The surface this antibody Fv covered lay on a KANL3/Tex30 alpha/beta hydrolase-like domain-containing protein. It was mostly arginine-rich loops, bordered by a helix and a strand. All structures and binding outcomes here were predictions, with no experimental affinity data behind them.

Target: MLAAGEAGLVDGLLLLSYPLHPPGRPSELRTAHLPKLTAPTVFAHGSRDPFGSLEEIEAARTLIAAPTSLVAVRGAGHDLFRVPRRAGADVAAEIVAAFLGLVG

Starting binder: VH: QVQLVQSGAEVRKPGASVTVSCKTSGYNFTKHNIVWVRQAPGQGLEWMGVIDISINQKYFAQKFKGRVTLTRDTSTSTVFMELSSLRSDDTAIYYCARELGYDDNGRYVEAIDFWGQGTLVTVSS VL: DIVMTQSPLSLPVTPGEAASISCRSSQSLLDDDGNAYLDWYLQKPGQSPQLLIYLASKRFTGVPHRFSGSGSGTEFTLKISRVEAEDVGVYYCMQSFDDPTFGQGTKVEIK

Predicted structure:
Amino acid sequence: MLAAGEAGLVDGLLLLSYPLHPPGRPSELRTAHLPKLTAPTVFAHGSRDPFGSLEEIEAARTLIAAPTSLVAVRGAGHDLFRVPRRAGADVAAEIVAAFLGLVG
Amino acid sequence: QVQLVQSGAEVRKPGASVTVSCKTSGYNFTKHNIVWVRQAPGQGLEWMGVIDISINQKYFAQKFKGRVTLTRDTSTSTVFMELSSLRSDDTAIYYCARELGYDDNGRYVEAIDFWGQGTLVTVSS
Amino acid sequence: DIVMTQSPLSLPVTPGEAASISCRSSQSLLDDDGNAYLDWYLQKPGQSPQLLIYLASKRFTGVPHRFSGSGSGTEFTLKISRVEAEDVGVYYCMQSFDDPTFGQGTKVEIK
């Protein structure tokens, strides 16, 4: 939950591998603070992340009143940067591009 | 029943571009990604790329980066694949196909469960 | 890219006999949870490919039980317990652990 702190001091938020629910417990959603977010927010999330599916993250990001987007990282689990090397170094570049596109 | 119906055969000269359409039906279009796979005459299968329909995100095999464009039209449940700078060795049957998607454990499975009928693209001078 | 190597490339069979096709990957296809991202497809003559097995061993809906998949890590096997005439065609493995790649295919034919 890297970007949740100091939200009032940044032009936007980047949420890496947001832990939406415990593995195997999809009904135990951790969404209470999402409606409080007022900055443009980018989610970066692995397609194999057991803490939330891409579908569940899509639904959760609708709770944020500010503009949002989702960068899916194909093949990544919860550790977003320990991926099979699909397009390798491009994961970070994709995330940065989405963030700059949203806040700019 | 799940169905993917592709546009008809195309003939092009080297250097041109071609677009193949893939109209889907029988399932929720946004719940499954669409992959493209080609098969040159007498050859095996070659994975080209995929579009995530819901978020409009694309991934390509390294060989095709820069030459393939994938787009979708959610109002018609249709995906489009454009291949540019065609060469004679791009002559192949091009398939659109659907990824299986999320399994019962919440993990996204990239197995290809339903395939279109294929579109022959012939590139000749 | 992960290289997928199939053997044999050609497999003549007599109906009613068992058949076995191997697929080897140049690196492990296992994720941290033990899932192997290996699928098997059949392309019957003149048809589009069809999914048989996914995640190494899971049979896709409607696929006859004579088809079974096994293996883990880098070595995988598709078995057909009793080959039928309708099983002729080219069998492909595909990995989706990384950027997806297919094996070169195994042509199964009667005789």
């Amino acid at each position: 939950m890297l970007a949740a702190g100091e939200a009032g001091l940044v032009d936007g938020l980047l949420l890496l591998s947001y832990p939406l629910h415990p593995p195997g417990r999809p009904s135990e959603l951790r969404t209470a603070h999402l409606p409080k977010l007022t900055a443009p927010t980018v989610f970066a999330h692995g397609s194999r992340d057991p803490f939330g599916s891409l579908e569940e993250i899509e639904a959760a990001r609708t709770l944020i009143a500010a503009p949002t987007s989702l960068v899916a990282v194909r093949g990544a689990g919860h550790d977003l940067f320990r991926v099979p090397r699909r397009a390798g170094a491009d994961v970070a570049a994709e995330i940065v591009a989405a963030f700059l596109g949203l806040v700019g | 029943q799940v169905q993917l119906v592709q546009s008809g055969a195309e003939v092009r000269k080297p250097g041109a571009s071609v677009t193949v359409s893939c109209k889907t039906s029988g399932y929720n279009f946004t719940k499954h990604n669409i992959v493209w796979v080609r098969q040159a005459p007498g050859q095996g299968l070659e994975w080209m790329g995929v579009i995530d329909i819901s978020i409009n995100q694309k991934y390509f095999a390294q060989k095709f980066k820069g030459r393939v464009t994938l787009t979708r039209d959610t109002s018609t449940s249709t995906v489009f694949m454009e291949l540019s700078s065609l060469r004679s060795d791009d002559t192949a049957i091009y398939y659109c196909a659907r990824e299986l998607g999320y399994d019962d454990n919440g993990r996204y499975v990239e197995a290809i469960d339903f395939w279109g009928q294929g579109t022959l693209v012939t590139v000749s001078s | 890219d992960i290289v997928m190597t199939q053997s044999p490339l050609s497999l003549p069979v007599t109906p009613g006999e068992a058949a076995s096709i191997s697929c080897r990957s140049s690196q492990s296809l296992l994720d941290d949870d033990g899932n192997a991202y290996l699928d098997w497809y059949l392309q019957k003559p003149g048809q589009s490919p069809q999914l048989l097995i996914y995640l190494a061993s899971k049979r896709f809906t409607g696929v006859p039980h004579r088809f079974s998949g096994s293996g883990s890590g880098t070595e995988f096997t598709l078995k057909i317990s009793r080959v039928e005439a309708e099983d002729v065609g080219v069998y492909y493995c595909m990995q989706s652990f990384d950027d997806p790649t297919f094996g070169q295919g195994t042509k199964v034919e009667i005789k």

Numbering ran sequentially along each chain, not by an antibody scheme. Each trial edited the best design so far, called the parent.

## Trial 1: heavy-chain position 110

Of the parent and the variant with heavy-chain Glu110 to Tyr, the parent was by far the better predicted binder. In CDR-H3, the glutamate had formed salt bridges with target Arg48 and Arg74. Tyrosine removed that charge and added bulk, which probably explained why the variant had no reliable pose.

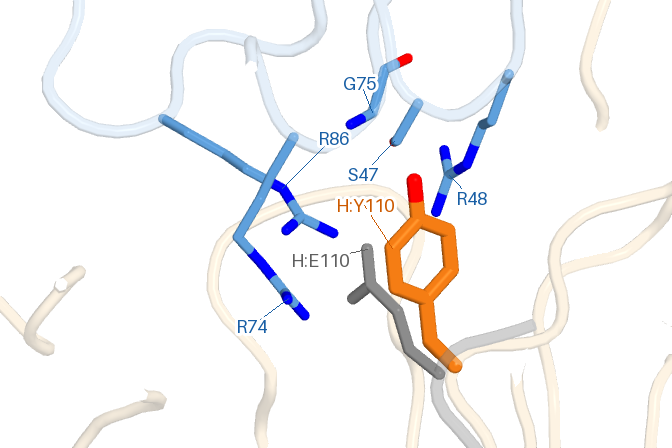
Heavy-chain Glu110 to Tyr near target Arg48 and Arg74, with the old side chain gray, the new one orange and the target's residues blue. Here and below, any dashes link polar atoms that lie close in one sampled model; only those that persist from model to model count as bonds in the text.

## Trial 2: light-chain positions 37 and 96

The predicted outcome of light-chain Tyr37 to Val with Ser96 to Arg was a large loss. Tyr37 in CDR-L1 had rested against target Arg48, which Ser96 in CDR-L3 hydrogen-bonded through its backbone. No dependable complex emerged. Losing the ring or placing a positive charge beside that arginine could each have been responsible.

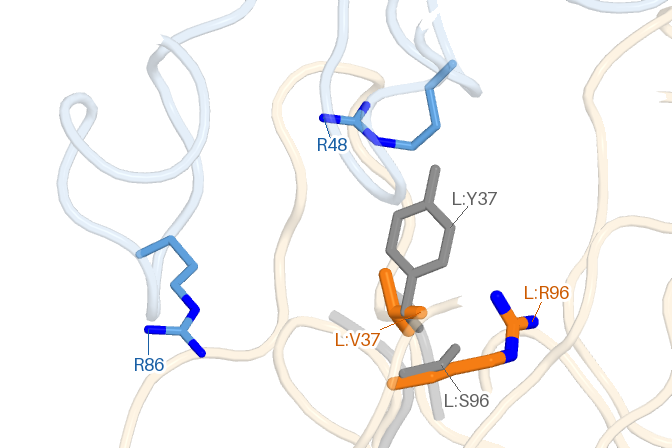
Light-chain Tyr37 to Val and Ser96 to Arg, with target Arg48 and Arg86.

## Trial 3: heavy-chain positions 50 and 52

Heavy-chain Val50 to Gln with Asp52 to Leu sharply reduced predicted binding. In CDR-H2, Val50 had leaned on target Arg74, while Asp52 had no consistent partner. The edits made one site polar and stripped a charge from the other, but without a trustworthy pose neither could be singled out.

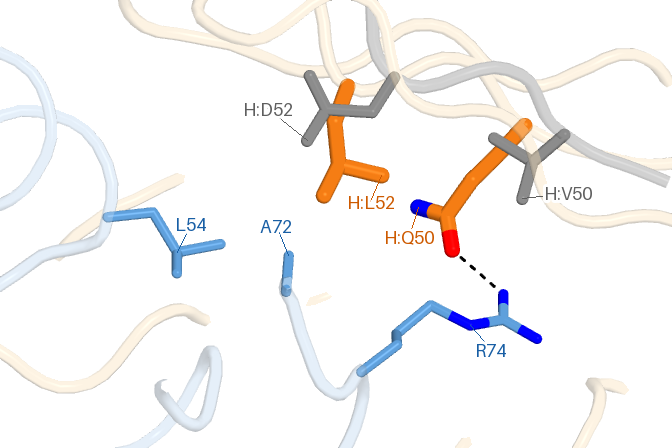
Heavy-chain Val50 to Gln and Asp52 to Leu, with target Leu54, Ala72 and Arg74.

## Trial 4: heavy-chain 99 and light-chain 97

After heavy-chain Glu99 to Arg and light-chain Phe97 to Leu, expected affinity fell far below the parent's. Glu99 in CDR-H3 had salt-bridged target Arg74. Phe97 in CDR-L3 had lain against target Pro84, its backbone hydrogen-bonding Arg48. The variant's placement was uncertain. Charge repulsion was a plausible cause, though the lost ring may also have counted.

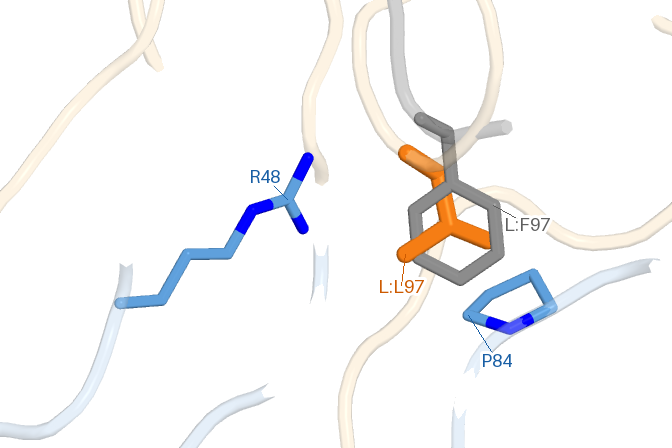
Light-chain Phe97 to Leu, with target Arg48 and Pro84.

## Trial 5: heavy-chain position 33

With heavy-chain Asn33 to Gly, predicted binding stayed about flat. This CDR-H1 asparagine had only grazed target Arg74, and glycine made no lasting contact. Light-chain Asp32 gained a salt bridge with target Arg82, perhaps offsetting the loss of heavy-chain Gln57's hydrogen bond to Ala72 and heavy-chain Tyr102's packing against Leu54 and Glu55. The parent was retained.

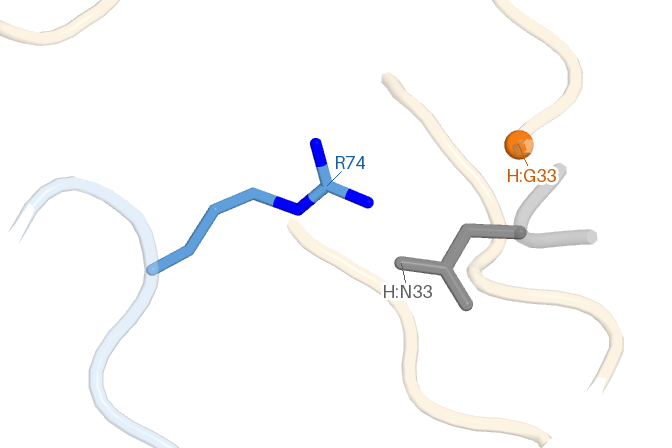
Heavy-chain Asn33 to Gly, with target Arg74.

## Trial 6: light-chain positions 37 and 97

Engineered into the parent, light-chain Tyr37 to Asn and Phe97 to Leu greatly loosened modelled binding. The aromatic rings that had met target Arg48 and Pro84 were both gone, and no convincing pose remained. Flat rings pack well against arginine and proline, and the smaller replacements probably could not supply that surface.

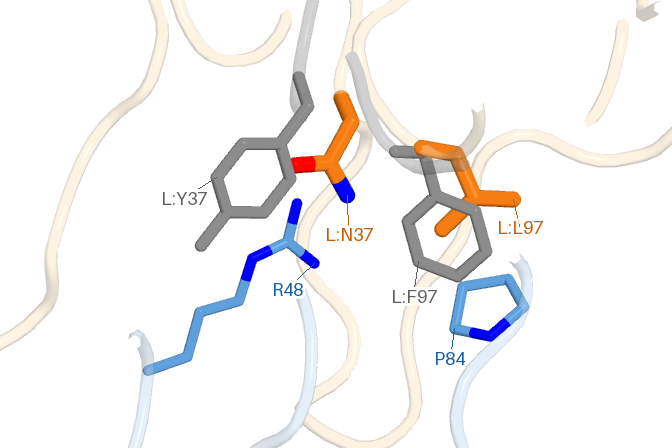
Light-chain Tyr37 to Asn and Phe97 to Leu, with target Arg48 and Pro84.

## Trial 7: heavy-chain 55 and light-chain 97

Against the variant with heavy-chain Ile55 to Val and light-chain Phe97 to Leu, the parent was the better predicted binder. In CDR-H2, valine kept isoleucine's contacts with target Glu58 and Leu70. Leu97, however, only brushed Arg48 and Pro84, and heavy-chain Tyr102 lost its packing against target Leu54 and Glu55. That cast suspicion on the leucine without isolating it.

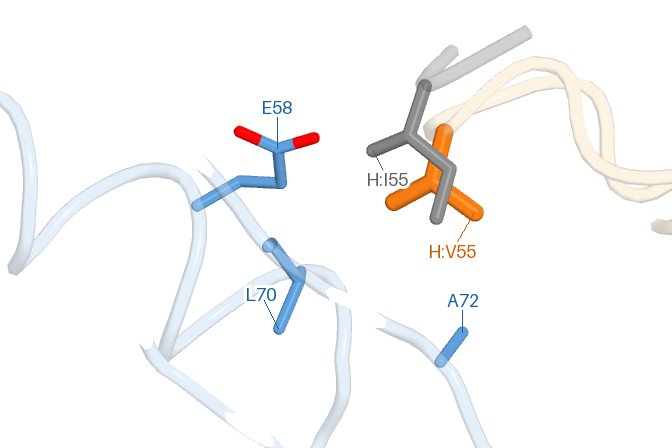
Heavy-chain Ile55 to Val, with target Glu58, Leu70 and Ala72.

## Trial 8: heavy-chain 33 and light-chain 36

Heavy-chain Asn33 to Asp with light-chain Ala36 to Thr brought essentially no change in predicted engagement. Asp33 turned a glancing contact with target Arg74 into a salt bridge, and heavy-chain Tyr108 gained a hydrogen bond to the same arginine. Position 36 in CDR-L1 had no steady contact either way. Arg74 already had two acidic partners, so a third perhaps added little. Neither edit was kept.

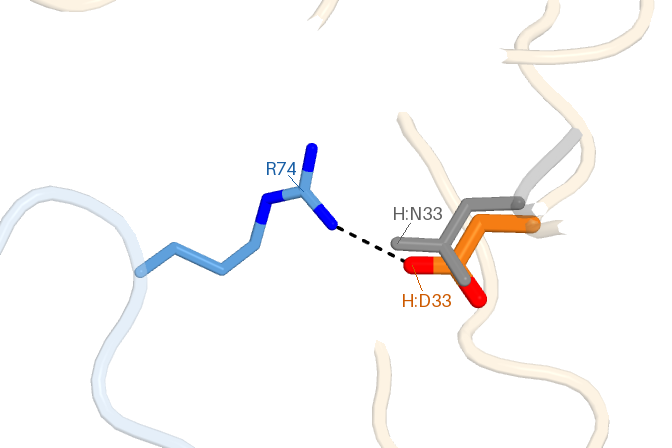
Heavy-chain Asn33 to Asp, with target Arg74.

## Trial 9: heavy-chain 33 and light-chain 97

Heavy-chain Asn33 to Asp with light-chain Phe97 to Val cut computed binding severely. The complex could not be placed reliably. Since Asp33 had just been tolerated in another pairing, the likelier cause was valine, which offered target Pro84 much less surface than phenylalanine had.

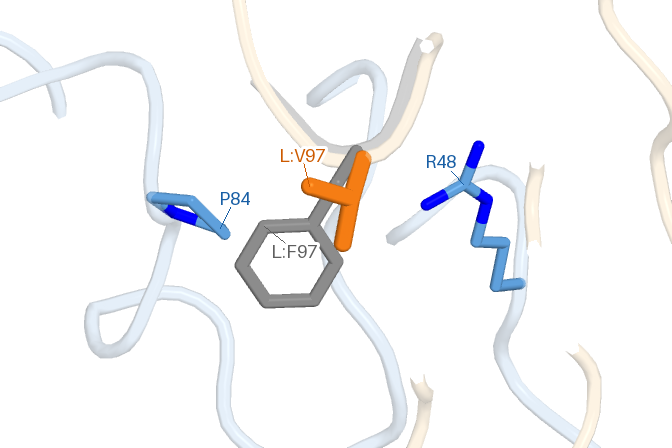
Light-chain Phe97 to Val, with target Arg48 and Pro84.

## Trial 10: heavy-chain 57 and light-chain 97

After heavy-chain Gln57 to Arg and light-chain Phe97 to Leu, the binder lost predicted affinity. Gln57 in CDR-H2 had lain along target Val71 and Ala72, hydrogen-bonding the Ala72 backbone. In a shifted pose, arginine bonded the Leu70 backbone instead, and heavy-chain Tyr102 let go of target Leu54 and Glu55. New contacts with Leu54 and Arg82 apparently did not compensate. Leu97 kept phenylalanine's contacts this time, so the blame remained unclear.

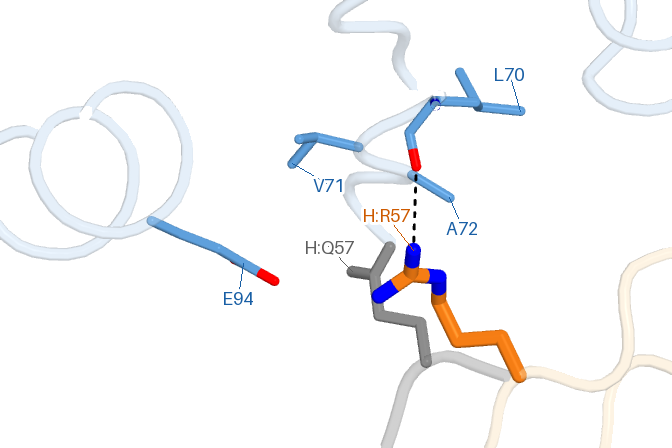
Heavy-chain Gln57 to Arg, with target Leu70, Val71 and Ala72.

## Trial 11: heavy-chain positions 55 and 57

With heavy-chain Ile55 to Asp and Gln57 to Val, predicted binding went down steeply. No credible pose was found. Aspartate put a negative charge where isoleucine had touched target Glu58 and Leu70, and valine lacked glutamine's amide for bonding the Ala72 backbone. Either could have hurt.

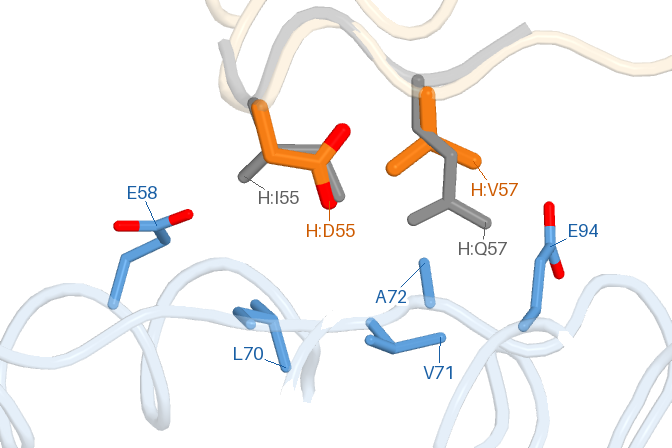
Heavy-chain Ile55 to Asp and Gln57 to Val, with target Glu58, Leu70 and Ala72.

## Trial 12: heavy-chain 105 and light-chain 30

Together, heavy-chain Asn105 to Gln and light-chain Leu30 to Val tightened modelled binding. Neither site, in CDR-H3 and CDR-L1 respectively, touched the target consistently before or after. Elsewhere, heavy-chain Tyr59 came to rest on target Arg85, and heavy-chain Tyr108 hydrogen-bonded Arg74. The effect was presumably indirect and could not be assigned to one edit. Both entered the new parent.

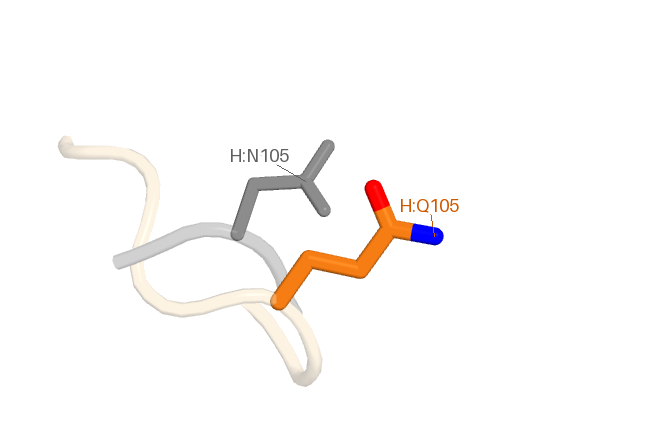
Heavy-chain Asn105 to Gln, with no target residue close enough to be drawn.

## Trial 13: heavy-chain position 52

Between the parent and the variant with heavy-chain Asp52 to Tyr, the predictions preferred the parent. Where aspartate had lacked a steady contact, tyrosine packed against target Ser47 and Leu54 and hydrogen-bonded Arg74. The pose moved, bringing heavy-chain Lys31 and Ser54 onto target Glu55. But heavy-chain Gln57 lost its packing on Ala72, Tyr59 left Arg85, and Tyr102 lost its bond to the Leu54 backbone. Those costs seemingly outweighed the gains.

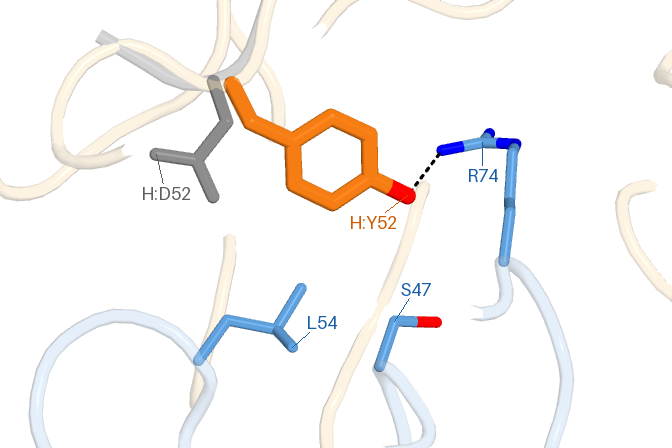
Heavy-chain Asp52 to Tyr, with target Ser47, Leu54 and Arg74.

## Trial 14: heavy-chain positions 52 and 112

The outcome of heavy-chain Asp52 to Tyr with Ile112 to Phe was a predicted improvement. Tyr52 now packed against target Ser47, Leu54 and Arg74. As the pose shifted, heavy-chain Lys31 and Ser54 engaged target Glu55, and heavy-chain Ile55 reached Leu54. Meanwhile, heavy-chain Val50 left Arg74 and Gln57 left Ala72.

Only Phe112 distinguished this variant from the previous one, yet neither residue at that CDR-H3 site had a steady target contact. Perhaps it adjusted the loop to suit the tyrosine. Both edits were carried forward.

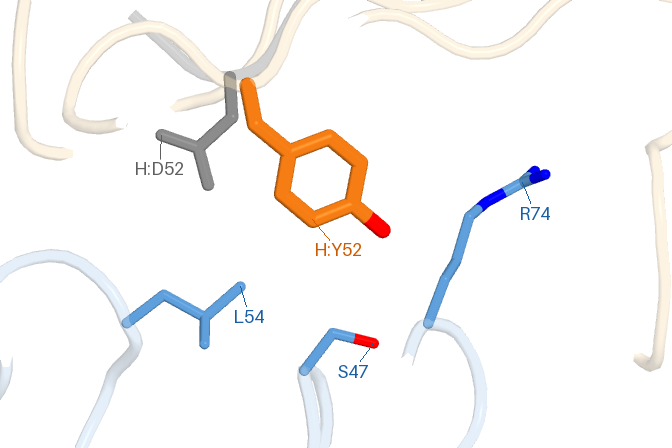
Heavy-chain Asp52 to Tyr, with target Ser47, Leu54 and Arg74.

## Trial 15: heavy-chain position 108

Heavy-chain Tyr108 to Asn boosted predicted binding. In the parent, this CDR-H3 tyrosine had packed against target Arg48. Asparagine kept that contact and added a hydrogen bond to the target's Ser47 backbone, suggesting that a compact amide suited this loop better than a ring. The edit was kept.

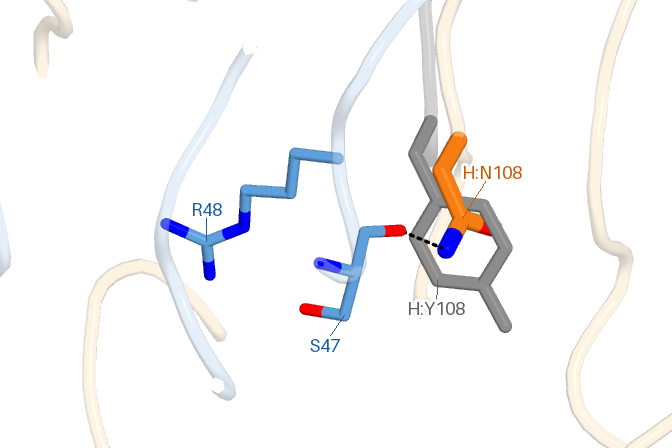
Heavy-chain Tyr108 to Asn, with target Ser47 and Arg48.

## The design and its target

That variant was the best overall, predicted to bind far better than the start, with a confidently modelled interface. It carried heavy-chain Asp52 to Tyr, Asn105 to Gln, Tyr108 to Asn and Ile112 to Phe, plus light-chain Leu30 to Val.

Final binder: VH: QVQLVQSGAEVRKPGASVTVSCKTSGYNFTKHNIVWVRQAPGQGLEWMGVIYISINQKYFAQKFKGRVTLTRDTSTSTVFMELSSLRSDDTAIYYCARELGYDDQGRNVEAFDFWGQGTLVTVSS VL: DIVMTQSPLSLPVTPGEAASISCRSSQSLVDDDGNAYLDWYLQKPGQSPQLLIYLASKRFTGVPHRFSGSGSGTEFTLKISRVEAEDVGVYYCMQSFDDPTFGQGTKVEIK

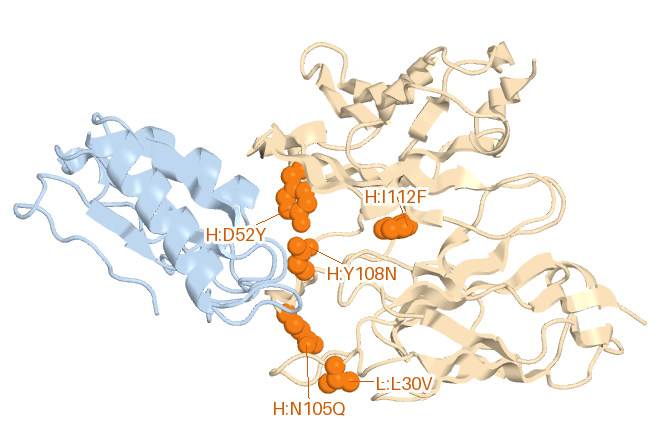
The whole final complex, with the target pale blue, the binder pale orange and side chains that differ from the start as orange spheres.

The predictions favored acids and aromatic rings around the target's arginines. Arg48 was held by heavy-chain Glu110, light-chain Tyr37 and the backbone of light-chain Ser96 and Phe97, the last also covering Pro84. Arg74 lay against heavy-chain Trp47, Tyr52 and Tyr59. Light-chain Asp32 paired with Arg82, Asp98 with Arg85, and Asp99 with both Arg74 and Arg85.

Along the target's helix, they favored heavy-chain Lys31 opposite Glu55 and hydrophobic Ile55 against Leu54 and Glu58. Hydrogen-bonding side chains suited the loop backbone, with heavy-chain Asn108 at Ser47 and Tyr102 at Ser47 and Asp49. Tyr52 paid off only alongside Phe112.

They argued against trading heavy-chain Glu110 for tyrosine. More tentatively, since these edits came in pairs, they disfavored shrinking light-chain Tyr37 or Phe97, placing arginine opposite the target's arginines, and putting an acid beside target Glu58.